# Redesigning a nanobody against an HxlR-family regulator

The target is a bacterial DNA-binding transcriptional regulator of the HxlR family.

Target sequence: MRHNEGEVDRPLPGRPVRGSDSGRPMMAALDLFGRRWALRIVWELRFGKSRFSDLRNEIEGISSSTLSQRLSELSAAHIVAQTSDGAYRLSYQGKALLIALGPLELWAKAWAKAVRDGAPEDPADRA

Starting nanobody, numbered sequentially along the chain: EVQLVESGGGLVQAGESLRLSCAASGSISSDDIVGWYRQPPGKQREGVAAIFLGDFTNYAESVKGRFAISKANAKNTVYLQMNSLRPEDTAVYYCKVDESDNAYWGQGTQVTVSS

Folding the sequences together gives this model.
Amino acid sequence: MRHNEGEVDRPLPGRPVRGSDSGRPMMAALDLFGRRWALRIVWELRFGKSRFSDLRNEIEGISSSTLSQRLSELSAAHIVAQTSDGAYRLSYQGKALLIALGPLELWAKAWAKAVRDGAPEDPADRA
Amino acid sequence: EVQLVESGGGLVQAGESLRLSCAASGSISSDDIVGWYRQPPGKQREGVAAIFLGDFTNYAESVKGRFAISKANAKNTVYLQMNSLRPEDTAVYYCKVDESDNAYWGQGTQVTVSS
């Protein structure tokens, strides 16, 4: 019998899920990315390794406990790794994640422009 | 171990361009993050541009569209093309190679942009 563990708080691909073998990689990724600051930390590491204190300073409003928890989650997901001198870096999968986000960034720019230019609230047609 | 030497800095007027070069003395793996940092006067060093996993590039938002990083593998050299320079781009620019456990820095090259 296995002890209950906090696997609900660590969205990892390949973890047991109720009845779904196809949705777990994408759903695990979405769960992880939906956690506050998770992708922001990945983004801040895009130029190279950073110390905990540097990451905290770059991410305005993050508490030390939240940063520690997010780094633990990202490390368990093999997206971030800790160097021997205690800094944090992107793993190969973390670098690949940044590449995979490129199309989303392009979409987001187009979306922001459409919102700014096109005022998507078509009820403005009320006149 | 990698030694890095930056060149190409100088004094320019706002709106002008500069091209920085970083010559590396050792082999750079495709897994390495290679890029540029800068340290503005009185401020902490900040990331500017990076290239890794072949040709994937990233930029700080403040320089996107104006700066371009590129790599000449045959020359073991990384470039930073800086266009439409502004006074706030004034900084010491550092080349960096970020390996798994180690980071190697150049000594820096000064870029000064006058208004």
């Amino acid at each position: 019998m296995r002890h209950n563990e906090g696997e609900v708080d660590r969205p990892l691909p390949g973890r047991p899920v109720r009845g779904s073998d196809s949705g777990r990689p994408m759903m695990a990724a979405l769960d992880l990315f939906g956690r506050r600051w998770a992708l922001r930390i990945v983004w801040e590491l895009r130029f190279g390794k950073s110390r905990f204190s540097d990451l905290r300073n770059e991410i305005e409003g993050i508490s030390s406990s939240t940063l520690s928890q997010r780094l633990s989650e990202l490390s368990a997901a093999h997206i971030v790794a800790q160097t021997s001198d205690g800094a944090y870096r992107l793993s190969y999968q973390g670098k690949a994640l940044l590449i995979a986000l490129g199309p989303l960034e392009l979409w987001a720019k187009a979306w922001a422009k459409a919102v700014r230019d096109g005022a998507p609230e078509d009820p403005a047609d009320r006149a | 171990e990698v030694q890095l030497v930056e060149s190409g800095g100088g004094l320019v007027q706002a709106g002008e361009s500069l091209r920085l070069s970083c010559a590396a003395s050792g082999s750079i793996s495709s897994d390495d993050i290679v890029g540029w940092y800068r340290q503005p006067p009185g401020k902490q060093r900040e990331g500017v541009a990076a290239i890794f996993l072949g040709d994937f590039t990233n930029y700080a938002e403040s320089v996107k569209g104006r700066f371009a990083i590129s790599k000449a593998n045959a020359k073991n050299t990384v470039y930073l093309q800086m266009n439409s320079l502004r006074p706030e781009d004034t900084a010491v620019y550092y080349c960096k190679v970020d390996e798994s456990d180690n980071a190697y820095w150049g000594q820096g090259t000064q870029v000064t942009v006058s208004s």

All structures and binding effects described here come from computation, not measurement.

## 1. CDR1 and CDR3

Q: How does the nanobody mutant I33->Y, D98->T, A103->Y bind compared with the reference, here the starting design?

A: It is predicted to bind far more weakly, with no reliable pose. In the reference, I33 rests against target F47 and K95, D98 hydrogen-bonds to the backbone of target K49, and A103 grazes that lysine. Added bulk or a lost bond could be responsible.

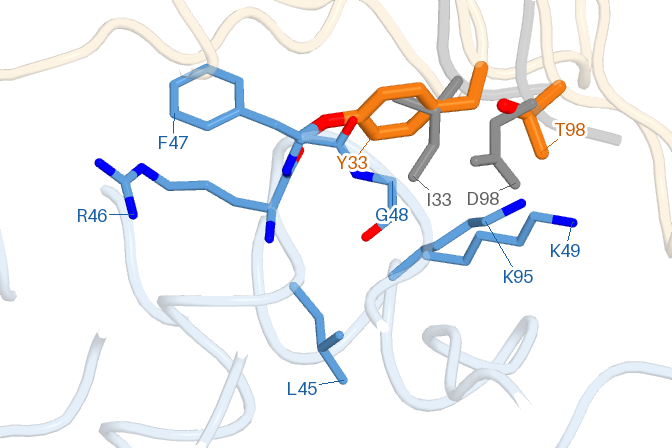
I33->Y and D98->T near target F47, G48, K49 and K95, with old side chains gray, new ones orange and target residues blue. Here and below, any dashes link polar atoms that lie close in one sampled model; the description keeps to bonds found in a majority of the models.

## 2. CDR2 and CDR3

Q: What happens to binding when the nanobody carries Y59->N and D101->F?

A: Predicted binding deteriorates sharply, and no dependable pose emerges. Binder Y59 only skims the target, but D101 hydrogen-bonds to target S84 and K49. Phenylalanine has no polar side-chain atoms to offer this loop region, a plausible cause.

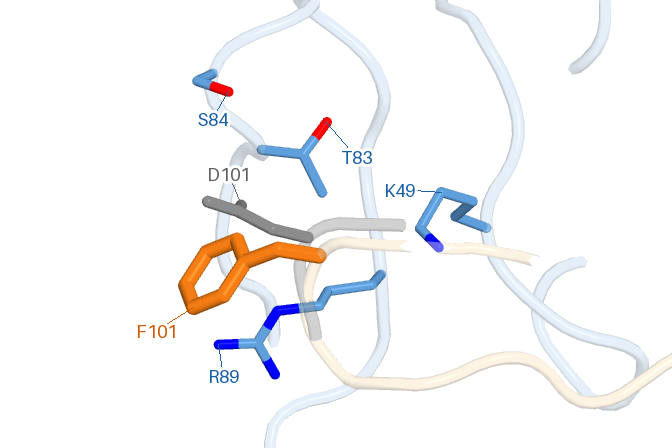
D101->F with target K49, T83, S84 and R89.

## 3. All three CDRs

Q: Would V34->L, F56->Y and S100->G leave binding unaffected?

A: No, predicted binding rises, and this mutant becomes the reference. Binder Y56 keeps an aromatic ring against the helical target residues L98 and I99, G100 keeps the backbone hydrogen bond to target R89, and position 34 still makes no steady contact. Elsewhere, binder N58 gains a hydrogen bond to target R46. No single replacement can take the credit.

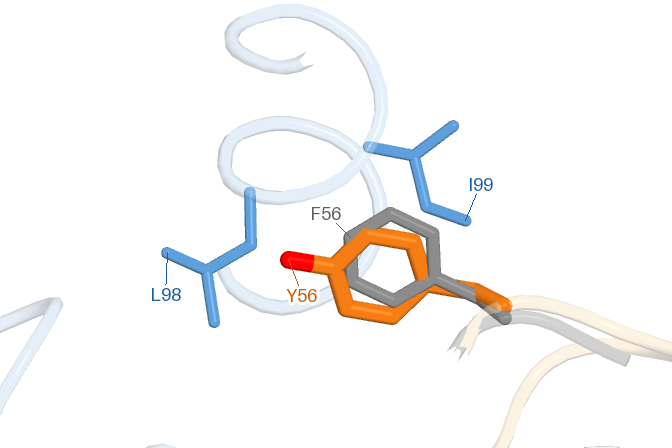
F56->Y beside target L98 and I99.

## 4. All three CDRs

Q: How does the I33->W, L53->I, K96->Y mutant compare with the reference?

A: Its computed binding is far weaker, and its placement is uncertain. Binder I33 normally meets target K95, L53 lies against target Y92, K95 and I99, and K96 is peripheral. A large indole or shifted branching may spoil the fit against this helix.

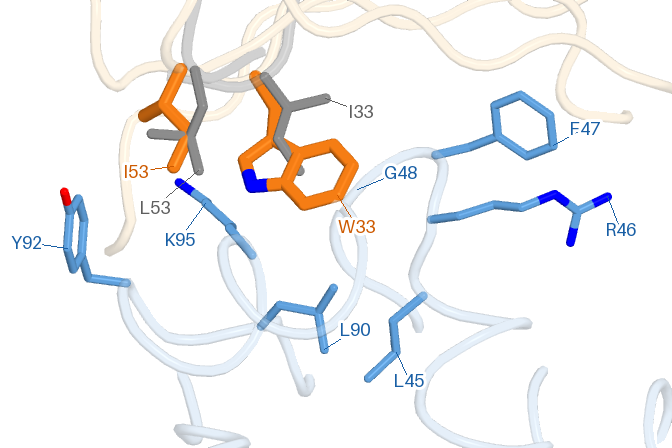
I33->W and L53->I near target F47, Y92 and K95.

## 5. CDR2 and CDR3

Q: What do Y56->M, Y59->W and G100->W do to binding?

A: Binding is expected to deteriorate greatly, and the model finds no convincing pose. The binder gives up its ring against target L98 and I99 and enlarges the marginal residue 59. Tryptophan may also crowd position 100, whose backbone bonds to target R89.

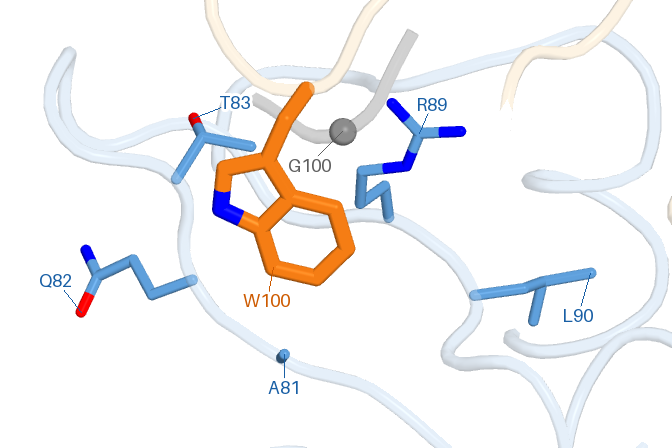
G100->W near target T83 and R89.

## 6. All three CDRs

Q: Is it true that I33->L, F52->L and D98->G would leave binding unchanged?

A: No, modelled binding drops. Binder L33 contacts target F47 instead of K95, while L52 stays on K95. Glycine 98 loses its hold on target G48 and K49, and binder D101 loses its K49 bond too. A new salt bridge from binder E99 to target K95 apparently cannot compensate.

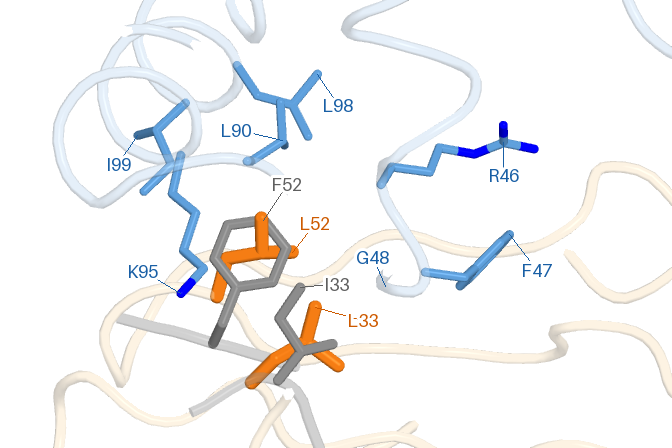
F52->L and I33->L near target F47, K95 and L98.

## 7. CDR2 and CDR3

Q: How does the Y56->T, K96->G mutant bind relative to the reference?

A: It is predicted to bind much more weakly. Binder T56 reaches target I99 but no longer L98, and G96 loses lysine's faint contact with target residues 47 to 49. Threonine is probably too small to cover the hydrophobic pair, though removing the lysine may matter too.

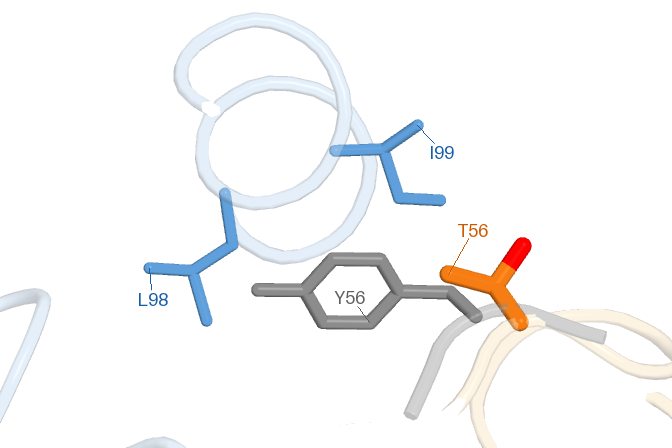
Y56->T beside target L98 and I99.

## 8. All three CDRs

Q: What happens to binding with I33->P, N58->R and D98->H?

A: Predicted binding falls steeply, leaving no trustworthy pose. Binder N58 normally nestles against target W43 and R46, hydrogen-bonding to the latter, so arginine could bring charge repulsion. The other replacements alter the residues facing target K95 and K49.

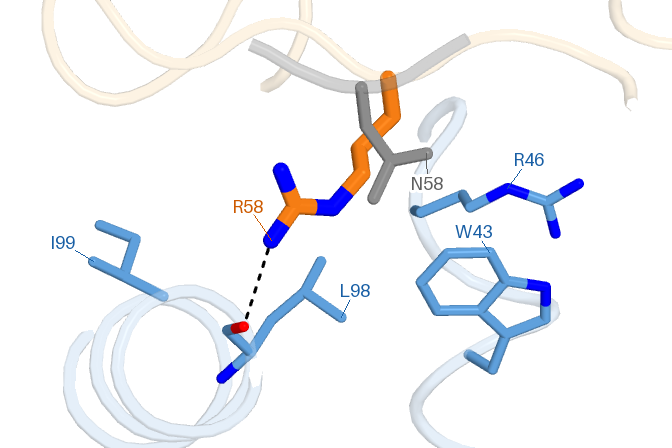
N58->R near target W43 and R46.

## 9. CDR2 and CDR3

Q: Would binding be unaffected by Y59->N, D98->G and D101->N?

A: No, computed binding drops heavily, with no settled pose. Binder Y59 is marginal, but D98 bonds to the target K49 backbone and D101 forms a salt bridge with target R89 in this reference. Asparagine keeps aspartate's shape without its charge, so losing both acids beside these basic residues is a likely cause.

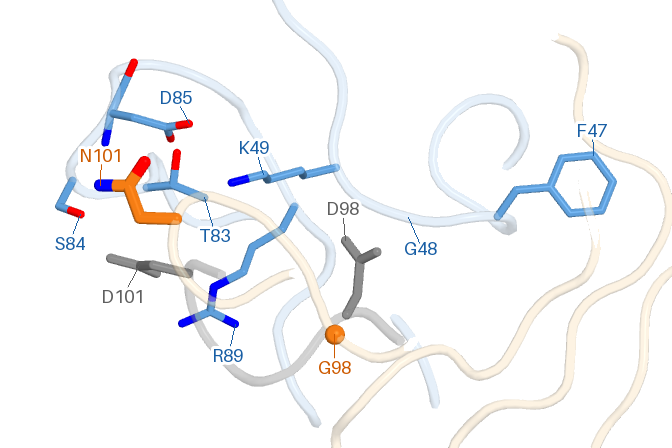
D101->N and D98->G laid onto the earlier design's pose, near target G48, K49, S84 and R89.

## 10. CDR1

Q: How does the D31->W, I33->Q mutant compare with the reference?

A: It is expected to bind far more weakly. Binder W31 loses the backbone hydrogen bond to target K95, and Q33 trades packing on K95 for a bond to the target R46 backbone. Binder D98 also lets go of target G48 and K49, suggesting that the disturbance spreads beyond CDR1.

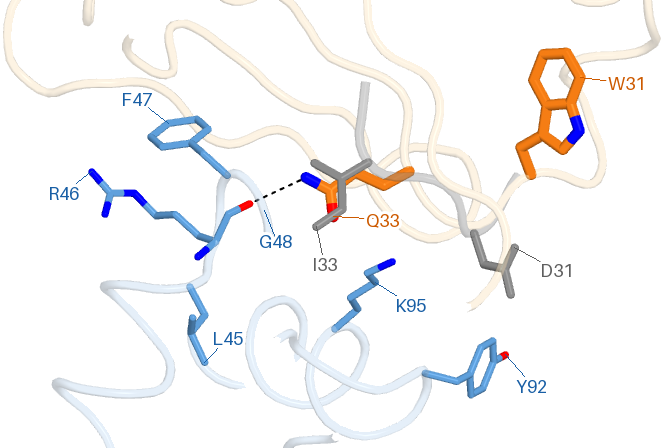
I33->Q and D31->W near target R46, F47, Y92 and K95.

## 11. CDR2 and CDR3

Q: What becomes of binding with A50->S, D101->P and A103->I?

A: Modelled binding deteriorates severely, and no reliable pose remains. Serine puts a hydroxyl where binder A50 meets target F47, and isoleucine adds bulk near target K49. Proline at 101 lacks both the charge that pairs with target R89 and a backbone NH, which may undo that residue's polar network.

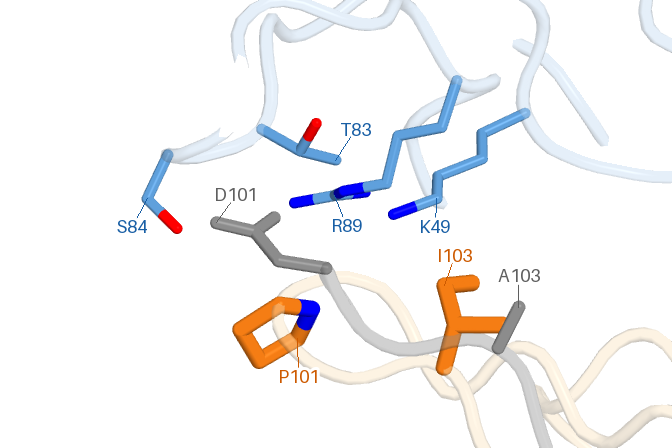
D101->P and A103->I near target K49, S84 and R89.

## 12. CDR3

Q: Is it true that D98->I and G100->A would make no difference to binding?

A: No, a large drop is predicted, without a credible pose. Isoleucine's side chain cannot hydrogen-bond to the target K49 backbone. Alanine may also constrain the binder loop near target R89, but the starting design accommodates serine there, making D98->I the likelier cause.

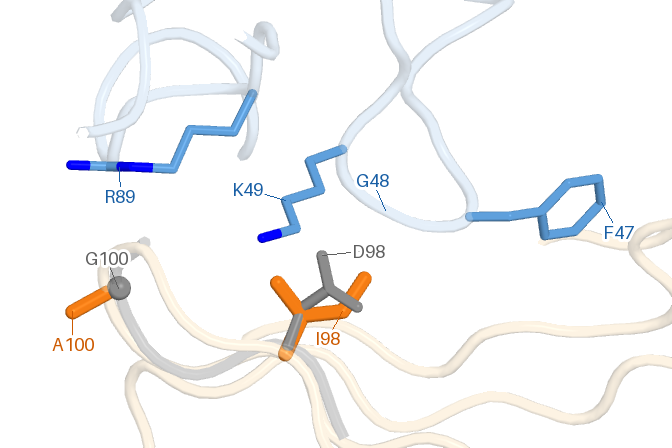
D98->I and G100->A laid onto the earlier design's pose, near target G48, K49 and R89.

## 13. CDR1 and CDR3

Q: How does the S29->F, N102->D mutant bind compared with the reference?

A: It is predicted to bind more tightly and becomes the new reference. Binder position 29 still has no steady contact, D102 only brushes target K49 as asparagine did, and D31 gains packing against target Y92. An extra negative charge near the lysine may help, but the contacts do not clearly explain the gain.

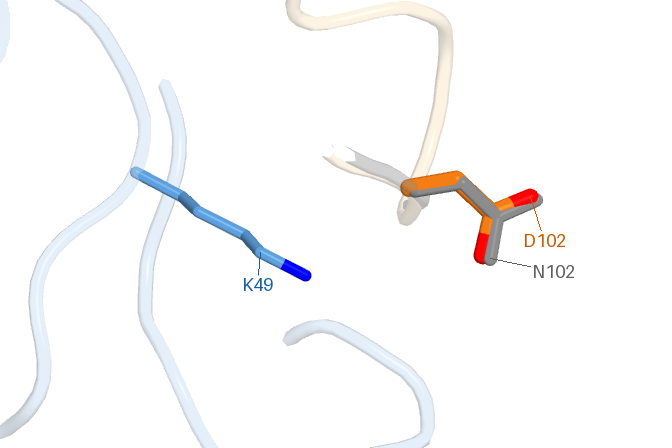
N102->D beside target K49.

## 14. CDR2

Q: What happens to binding when the nanobody carries F52->Y and L53->I?

A: Computed binding deteriorates greatly. Binder Y52 adds a hydrogen bond to the target R46 backbone and reaches target L98, but I53 keeps only target Y92, losing K95 and I99. Binder I33, Y56 and D98 lose packing too. The disrupted fit seems to outweigh the new bond.

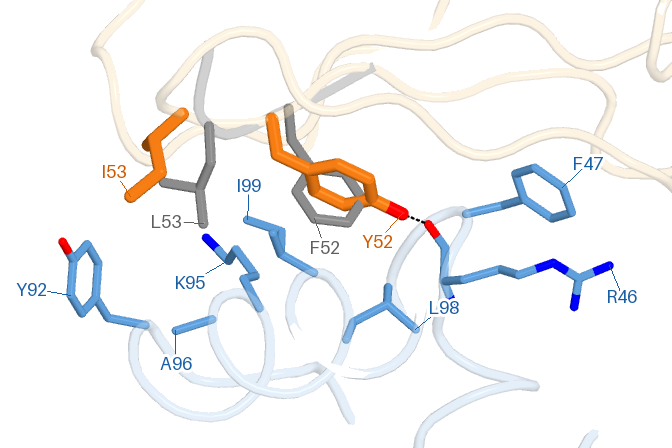
F52->Y and L53->I near target R46, Y92, K95, L98 and I99.

## 15. CDR1 and CDR3

Q: Would I33->Y and D98->Y leave binding as it is?

A: No, expected binding drops sharply, and the pose becomes uncertain. Binder I33 sits against target F47 and K95, and D98 against target G48 and K49. Two large rings probably overcrowd this target loop.

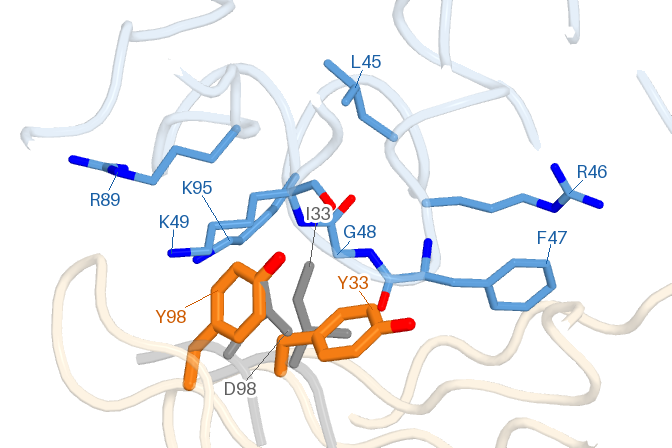
I33->Y and D98->Y laid onto the earlier design's pose, near target F47, G48, K49 and K95.

## 16. CDR2

Q: How does the A50->M, F52->V mutant compare with the reference?

A: It is modelled to bind more weakly, in a shifted pose. Binder M50 reaches beyond target F47 to R46 and L98, while V52 contacts target I99 instead of K95. Binder D31 loses target Y92 and K95, and I33 loses target F47. Redistributing bulk seems to pull CDR1 off its usual contacts.

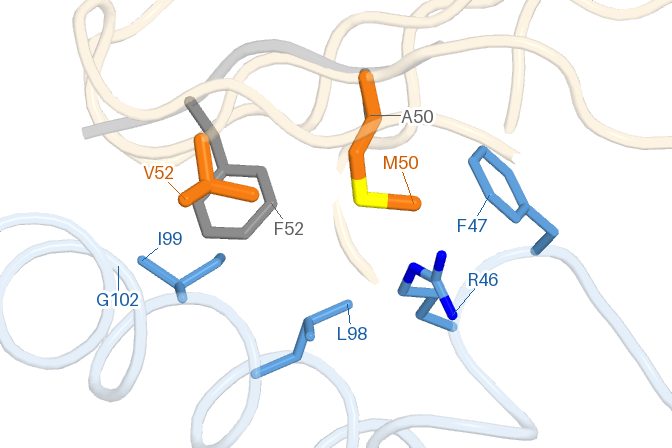
A50->M and F52->V near target R46, F47, L98 and I99, with the old binder laid onto the new pose.

## 17. CDR1 and CDR2

Q: What do I33->P and Y59->S do to binding?

A: Predicted binding worsens greatly. Binder P33 keeps target F47 but exchanges K95 for G48, while S59 remains marginal. Binder D32 gains a salt bridge to target K95, yet G100 loses its bond to target R89. Proline may distort the binder backbone, although Y59 could have a structural role.

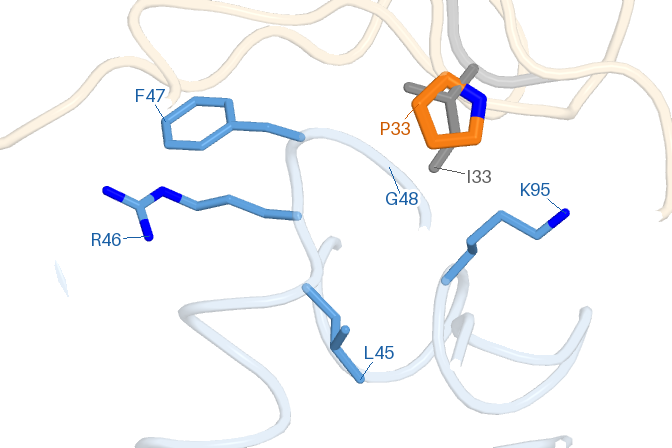
I33->P near target F47, G48 and K95.

## 18. All three CDRs

Q: Is binding unaffected by D31->A, Y59->L and A103->I?

A: No, computed binding falls a long way, with no dependable pose. Binder D31 rests on target Y92 and bonds through backbone to target K95, while the other two positions hardly reach the target. Losing an acid near the lysine could contribute, but the contacts leave the cause open.

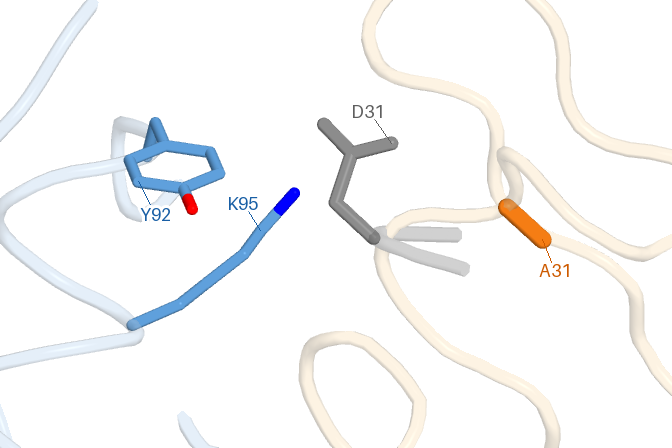
D31->A beside target Y92 and K95.

## What the predictions favor

The best design is mutant 13, which carries S29->F, V34->L, F56->Y, S100->G and N102->D. It is predicted to bind far better than the start, with moderate confidence in the interface.

Final sequence: EVQLVESGGGLVQAGESLRLSCAASGSIFSDDILGWYRQPPGKQREGVAAIFLGDYTNYAESVKGRFAISKANAKNTVYLQMNSLRPEDTAVYYCKVDEGDDAYWGQGTQVTVSS

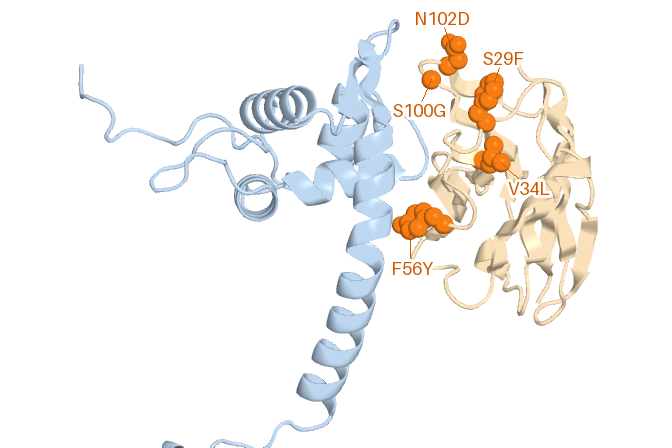
The whole final complex, with the target pale blue, the binder pale orange and side chains that differ from the start as orange spheres.

The predictions favor a closely fitted hydrophobic centre. Binder I33, A50 and framework Y37 surround target F47, with Y37 also bonding to its backbone. Binder F52, L53 and an aromatic residue at 56 cover the target helix bearing Y92, K95, L98 and I99.

Around this centre, they favor short polar or acidic binder residues: D31 by target Y92 and K95, N58 by target R46, D98 at the target K49 backbone, and D101 by target S84 and R89. Position 100 appears best kept small. Binder framework K64 pairs with target E105 but lies near the like-charged K109.

The changes to avoid are replacing I33, L53, D98 or D101, removing the ring at 52 or 56, and disturbing Y59 despite its slight contact. Every such mutant is predicted to bind more weakly, though each combines several replacements, so the role of any one position remains an inference.